The starting design is an antibody Fv that sits across the helices and an adjoining loop of its target, an ArnR1-like winged helix-turn-helix domain-containing protein from Methanosarcinaceae. All structures and binding outcomes here are computed predictions, and none comes from an experiment.

Target: MIHLGGINIKRRSKTDIAEEILKVAMNGANKTHIVNEANINFNIASRYLEMLNEKELIKHENGFFITTDKGKIFHGIAKELKL

Starting design: VH: EVQLVESGGGLVQPGGSLRLSCAASGFTLSDFRTNWVRQAPGKGLEWVGEIEAGNPSPTTHYAESVKGRFTISRDDSKNSLYLQMNSLKTEDTAVYYCAREDIDTSSDSDSDEDNDPWGQGTTVTVSS VL: DIVMTQTPLSLSVTPGQPASISCKSSQSLSLGPIFGFLNWVLQKPGQSPQRLIYEVSVRASGVPDRFSGSGSGTDFTLKISRVEAEDVGVYYCMQDNSLYTFGQGTKLEIK

Folding the sequences together gives this model.
Amino acid sequence: MIHLGGINIKRRSKTDIAEEILKVAMNGANKTHIVNEANINFNIASRYLEMLNEKELIKHENGFFITTDKGKIFHGIAKELKL
Amino acid sequence: EVQLVESGGGLVQPGGSLRLSCAASGFTLSDFRTNWVRQAPGKGLEWVGEIEAGNPSPTTHYAESVKGRFTISRDDSKNSLYLQMNSLKTEDTAVYYCAREDIDTSSDSDSDEDNDPWGQGTTVTVSS
Amino acid sequence: DIVMTQTPLSLSVTPGQPASISCKSSQSLSLGPIFGFLNWVLQKPGQSPQRLIYEVSVRASGVPDRFSGSGSGTDFTLKISRVEAEDVGVYYCMQDNSLYTFGQGTKLEIK
Repeated sequence: MIHLGGINIKRRSKTDIAEEILKVAMNGANKTHIVNEANINFNIASRYLEMLNEKELIKHENGFFITTDKGKIFHGIAKELKL
Repeated sequence: EVQLVESGGGLVQPGGSLRLSCAASGFTLSDFRTNWVRQAPGKGLEWVGEIEAGNPSPTTHYAESVKGRFTISRDDSKNSLYLQMNSLKTEDTAVYYCAREDIDTSSDSDSDEDNDPWGQGTTVTVSS
Repeated sequence: DIVMTQTPLSLSVTPGQPASISCKSSQSLSLGPIFGFLNWVLQKPGQSPQRLIYEVSVRASGVPDRFSGSGSGTDFTLKISRVEAEDVGVYYCMQDNSLYTFGQGTKLEIK
């Protein structure tokens, strides 16, 4: 984790960001919630959510994103690798 | 249309300085992590450095070969990325590219070439 | 930093024969077969680099099906089932999970 300029911004790989989104969406989250909790912007969040949905790691229903069973498995693997 | 255009290359003597620019259009540069990549004549591709998305004080990271000599900055009002190169060496001679970090999705599949970070680049020649 | 190591660095192939290029990463680039950040880039003589394969195995638009990518974890392979004259150039593996890092390149030539 890297902290610069008085702002605590963790340096994150794409895998790190995907793991954080899946964590936030475990019990359901809208896009705004994901943006705030994963500390990303709306454009990046939209791209990640589309990719995660395509890979069946997250599902989108009525404005909510919910991590799938497959997504929970992926999240567990990503957490264990500790980046 | 998403576009990145590099400029500012030229001939410079060893020990000199040069500032490269990368003008972005079709997207907001600060929303994305962005990079400089270079290729010396007859050599492979080499990552130079990155600047993180976000404001107000985005972090930067550099390849060891340029650390302490090169500085990446971003001017959000001009939607432009810069590479300030100081204490230039002959081994810094290369074509320099800027690139936006991206996440591939199926909505981009019929337009994969639109997400290709490789433009024409700008050439820096360091020689006496 | 993720280090990418390609083998071989040079490859001379008789037309019509297969070719195989290996890329090893210092850290895992995939979490299962669905999620990978390994790309193959081809730079033909006198041209800018172009993306050949992304997500380990997905061919970019217009790439012939004689090109295939495979691998997981830290070990990845690009295969050309039958090399043609137009395939000459330098092949790079590149990871885009954390920064951009490239292999050293593999120069493919026709015997």

Binder residues carry H: for the heavy chain or L: for the light, numbered sequentially along each chain; target residues have no prefix. CDR-H3 lies along the helix bearing R47, E50 and M51, while CDR-H1 meets N41, N43 and I44. CDR-L3 runs beside R11, K14 and T15, and CDR-L1 covers a hydrophobic patch around F74. This is the initial working design, against which mutants are compared until one replaces it.

The first mutant changes R to E at position H:33 and N to E at position H:115, and computed binding goes down. H:R33 had hydrogen-bonded to the backbone of R12, whereas H:N115 only grazed R47. Losing that bond may matter, but the mutant cannot be placed reliably and the edits are not separated.

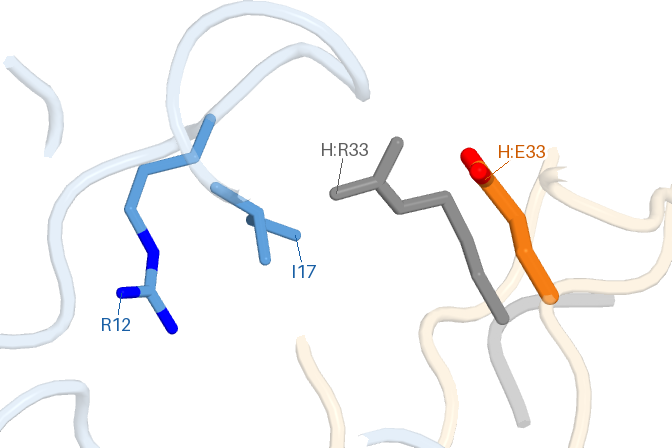
R to E at position H:33, overlaid on the earlier pose near R12 and I17, with the old side chain gray, the new one orange and target residues blue. The close-ups each come from a single predicted structure, whose polar contacts are dashed; the text follows the consensus of the predictions, so the two can differ.

With T to S at position H:105 and I to Q at position L:34, predicted binding is greatly improved. The threonine rested against E50 and M51; the smaller serine hydrogen-bonds to E50 and touches E54. The glutamine gives up the isoleucine's contacts with K55 and K70, while L:F37 and L:E55 gain contact with M51. Trimming hydrophobic bulk may let the loops settle differently, though neither edit can take the credit alone. Both enter the working design.

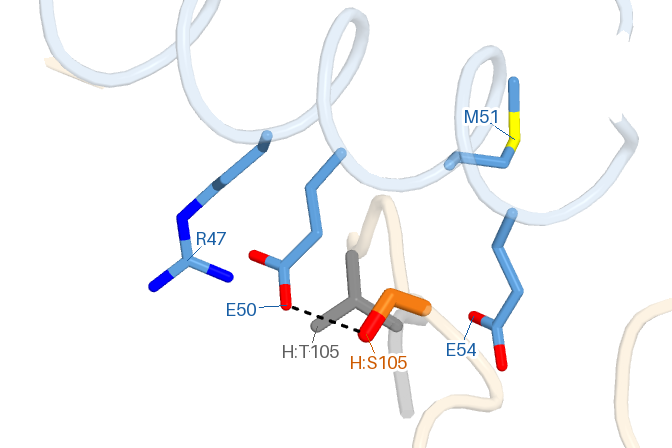
T to S at position H:105, with R47, E50, M51 and E54.

Changing N to W at position L:97 scores far below the working design. The asparagine hydrogen-bonds to the backbone of K14 and T15 and to the T15 side chain, at the start of a helix. Tryptophan is probably too large to reproduce this network, and no dependable pose emerges.

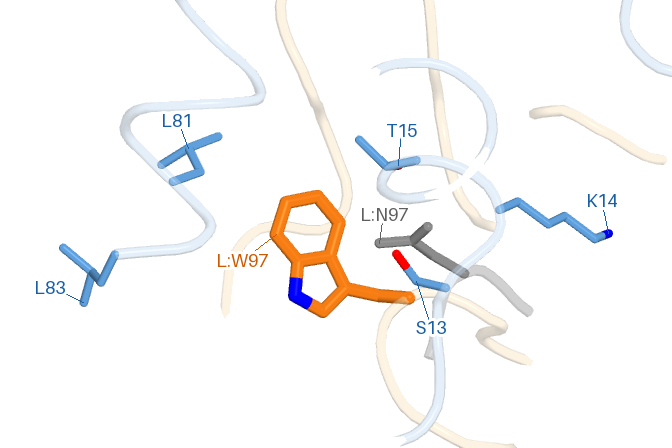
N to W at position L:97, beside S13, K14 and T15.

After D to E at position H:102, predicted binding is essentially unchanged. The backbone hydrogen bond to K14 persists, and the longer side chain reaches R47 to form a salt bridge. An extra ion pair need not help, perhaps because it costs water contacts and side-chain freedom. The working design keeps its aspartate.

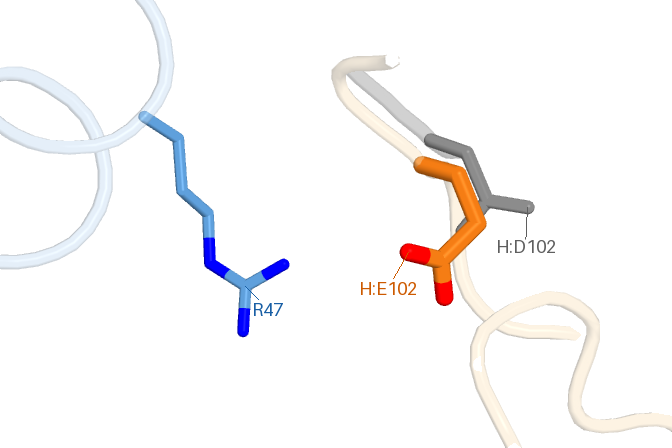
D to E at position H:102, with R47.

The next mutant pairs D to Q at position H:31 with E to A at position L:55, and the modelled interaction gets much weaker. H:D31 had hydrogen-bonded to N41 and N43, and L:E55 had touched M51 and formed a salt bridge with K55. Alanine cannot supply that charge, but with the pose uncertain, either edit could be responsible.

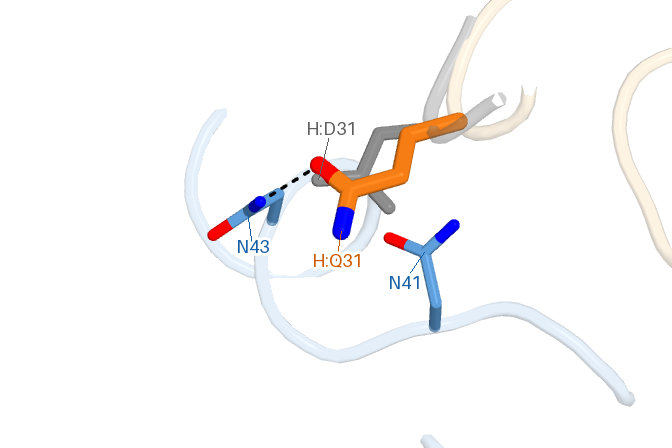
D to Q at position H:31, near N41 and N43.

S to R at position H:105 ranks worse. The serine's hydrogen bond to E50 disappears, and the arginine lies against E50 and R47, bringing two positive charges together. That repulsion plausibly outweighs the salt bridge that H:D102 regains with R47.

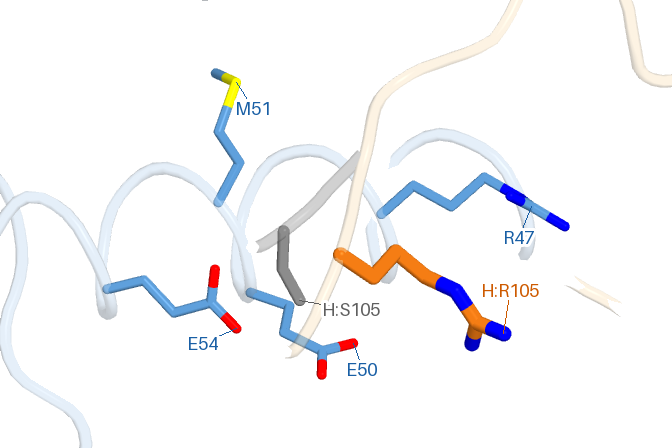
S to R at position H:105, among R47, E50, M51 and E54.

Combining F to Y at position H:32 with D to V at position H:102 reduces predicted binding. The tyrosine keeps the ring's contacts with I44 and R47 and adds a hydrogen bond to R47, while the valine retains the backbone bond to K14. These local contacts do not explain the decline. It may arise farther along CDR-H3, where H:S105 lets go of E50 and H:S106 loses a backbone bond to E54.

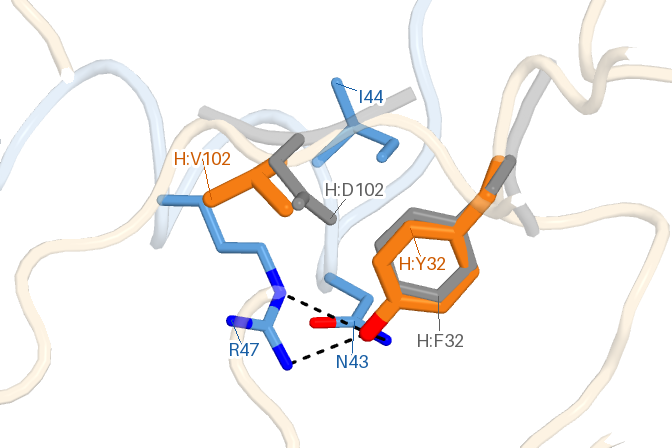
F to Y at position H:32 and D to V at position H:102, with N43, I44 and R47.

With S to L at position H:105 and L to I at position L:31, computed binding goes down sharply. The leucine has no hydroxyl to offer E50 and finds no stable partner. The isoleucine extends its predecessor's contacts with T15 and F74 to A78, L81 and L83, but CDR-H1 loses contacts with N41 and I44. Broader packing on one side can evidently accompany a poorer fit overall.

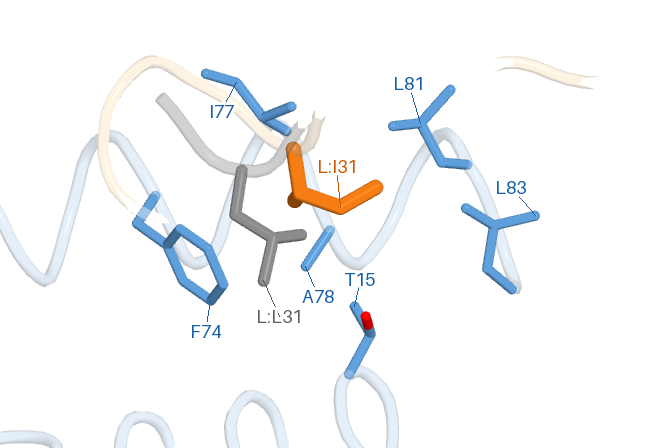
L to I at position L:31, facing T15, F74, A78, L81 and L83.

A mutant carrying L to Y at position L:31 and D to A at position L:96 ranks far worse. The leucine had fitted against T15 and F74, and the aspartate had paired with K14. Crowding by the ring and loss of the salt bridge are both plausible causes, with no trustworthy pose to distinguish them.

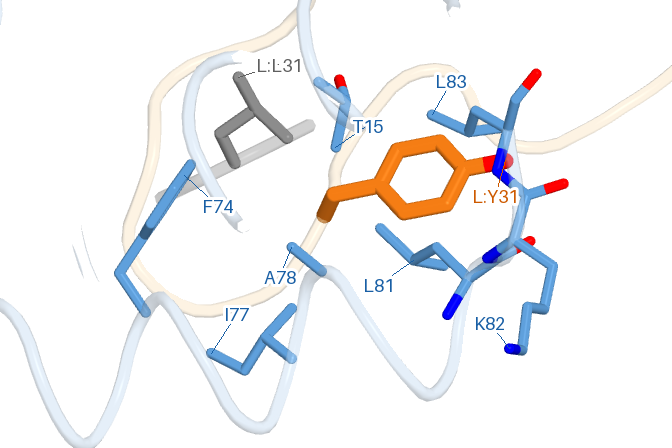
L to Y at position L:31, overlaid on the earlier pose near T15, F74 and L81.

For S to E at position L:98, the modelled interaction gets stronger. The serine only brushed the target, whereas the glutamate lies against S13 and forms a salt bridge with R11. This attraction apparently outweighs the nearby negative charge of D16. The edit joins the working design.

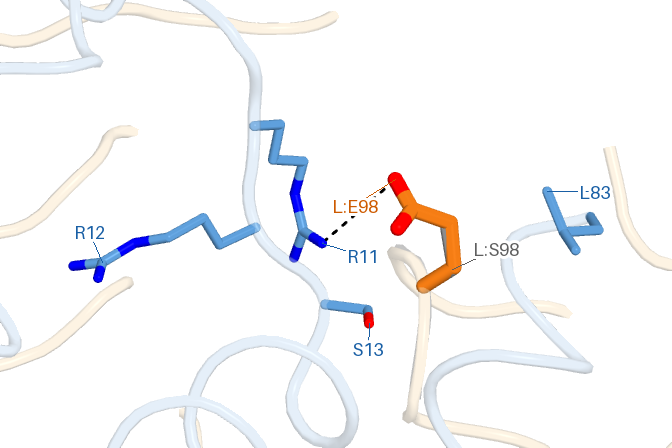
S to E at position L:98, with R11, R12 and S13.

R to M at position H:33, together with E to L at position L:55, greatly reduces predicted binding. Both edits replace a charged side chain with a hydrophobic one, unable to make the former hydrogen bond to the R12 backbone or salt bridge to K55. The mutant's placement is unresolved, so any new contacts are unknown.

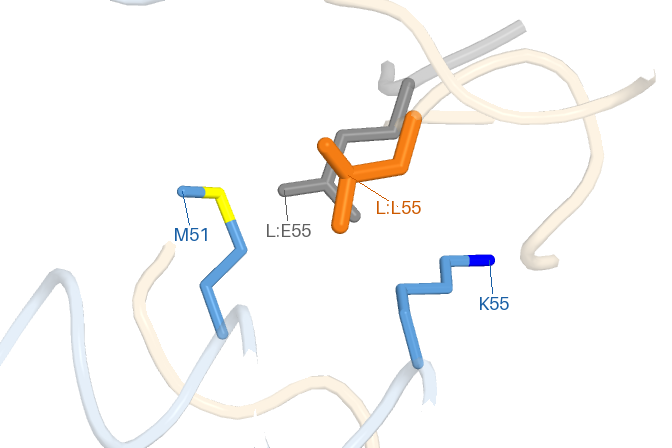
E to L at position L:55, beside M51 and K55.

On its own, R to D at position H:33 scores far below the working design. The arginine sat near the like-charged R11, and the aspartate turns that into a salt bridge. However, the bond to the R12 backbone goes, as do the H:F32 contact with I44 and the H:D102 bond to K14. The arginine's reach and hydrogen bonding seem to matter more than local charge matching.

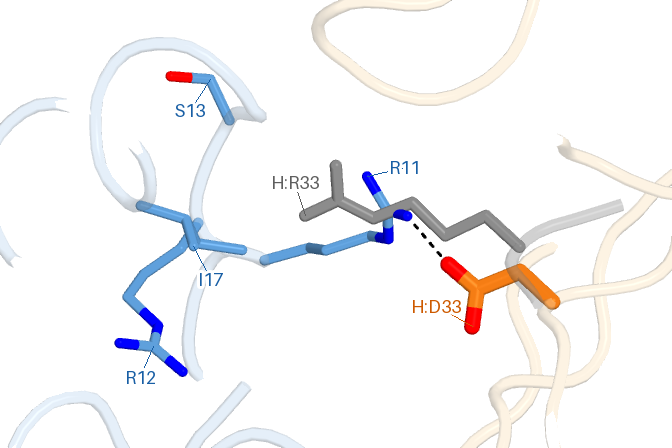
R to D at position H:33, with R11, R12, S13 and I17.

When R to Y at position H:33 accompanies E to T at position H:52, computed binding drops steeply. The tyrosine leans on R11 and I44 without bonding to R12, and the threonine loses the glutamate's marginal contact with R11. The salt bridge from L:E98 to R11 also disappears, which may add to the cost.

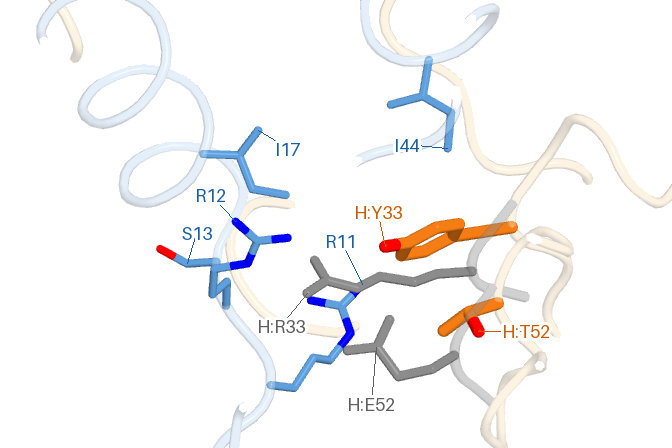
R to Y at position H:33 and E to T at position H:52, near R11, R12 and I44.

Pairing R to Q at position H:33 with I to M at position H:103 makes the modelled interaction much weaker. The glutamine hydrogen-bonds to R11 instead of the R12 backbone, and the methionine keeps R47, Y48 and M51 but loses K14. The pose shifts and CDR-H1 sheds contacts with N41 and I44, consistent with H:R33 helping to position that loop, although either edit may contribute.

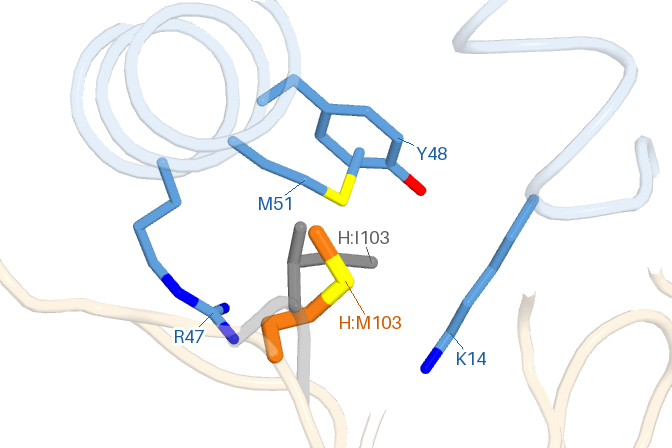
I to M at position H:103, among K14, R47, Y48 and M51.

With D to E at position H:102 and E to D at position L:55, computed binding goes up. H:E102 keeps the backbone bond to K14. The shorter L:D55 preserves the salt bridge to K55 but withdraws from M51, which H:S105 now touches. Since the H:102 edit was neutral earlier, the gain may come from L:55 or from the combination. Both are carried forward.

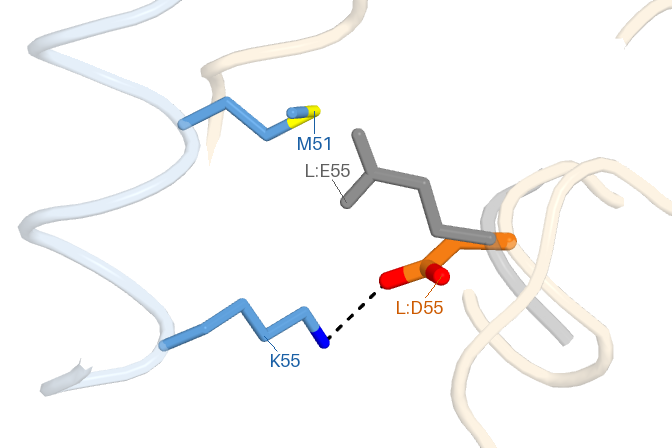
E to D at position L:55, with M51 and K55.

The mutant with S to T at position H:105 and N to E at position L:97 ranks far worse. The threonine adds a hydrogen bond to E50 and contact with E54. The glutamate keeps the main-chain bond with K14 and a bond to T15, but loses the asparagine's side-chain bonds to the target backbone. That loss is a likely cause, though the threonine may share the blame.

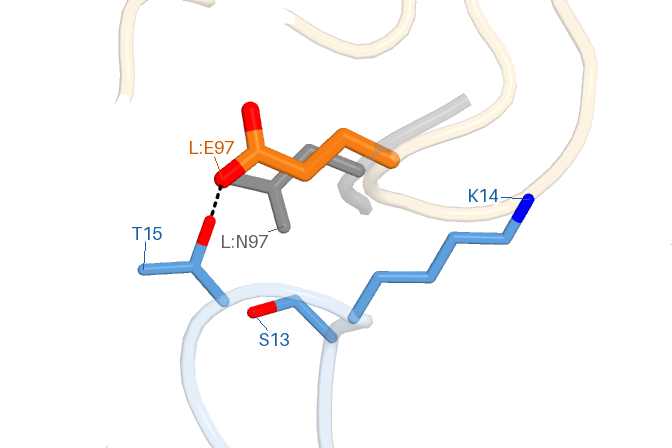
N to E at position L:97, near S13, K14 and T15.

After N to L at position L:97, predicted binding is greatly reduced. Leucine is close to asparagine in size, but its side chain cannot hydrogen-bond to K14 or T15, and the mutant has no well-defined pose. This suggests that the position depends on the amide's chemistry as well as its fit.

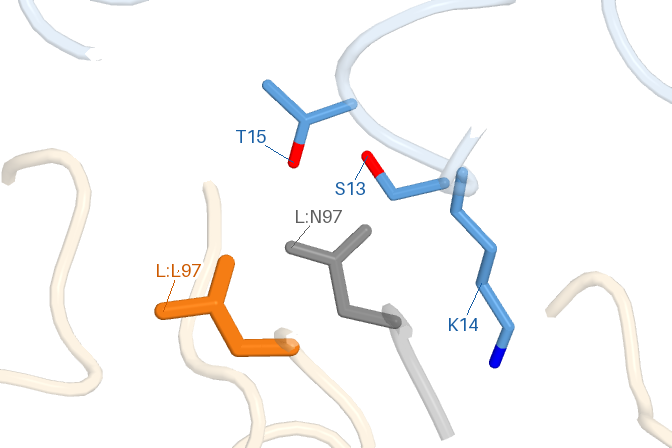
N to L at position L:97, with S13, K14 and T15.

The best design overall is the working design carrying H:E102, H:S105, L:Q34, L:D55 and L:E98. It scores far above the start, and its interface is predicted with confidence.

Final design: VH: EVQLVESGGGLVQPGGSLRLSCAASGFTLSDFRTNWVRQAPGKGLEWVGEIEAGNPSPTTHYAESVKGRFTISRDDSKNSLYLQMNSLKTEDTAVYYCAREEIDSSSDSDSDEDNDPWGQGTTVTVSS VL: DIVMTQTPLSLSVTPGQPASISCKSSQSLSLGPQFGFLNWVLQKPGQSPQRLIYDVSVRASGVPDRFSGSGSGTDFTLKISRVEAEDVGVYYCMQDNELYTFGQGTKLEIK

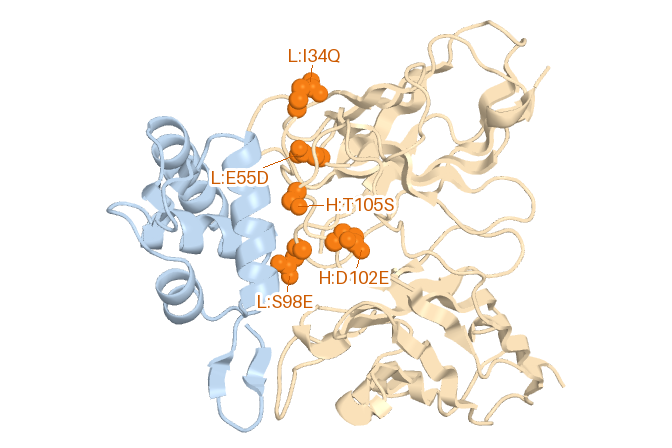
The whole final complex, with the target pale blue, the binder pale orange and side chains that differ from the start as orange spheres.

The predictions favor a binder that hydrogen-bonds to the target backbone from R12 to T15, using arginine at H:33 and asparagine at L:97. Around these, they favor acids facing the target's basic residues: H:E50 and L:E98 at R11, L:D96 at K14 and L:D55 at K55. Hydrophobic contact comes from H:F32 on I44, H:I103 on R47 and Y48, and L:L31 and L:F35 on F74. A small serine suits H:105, at least alongside glutamine at L:34, and H:102 accepts either acid. The predictions argue against replacing H:R33 or L:N97, placing bulk or positive charge at H:105 and, on the evidence of paired edits only, removing the charge at L:55 or L:96.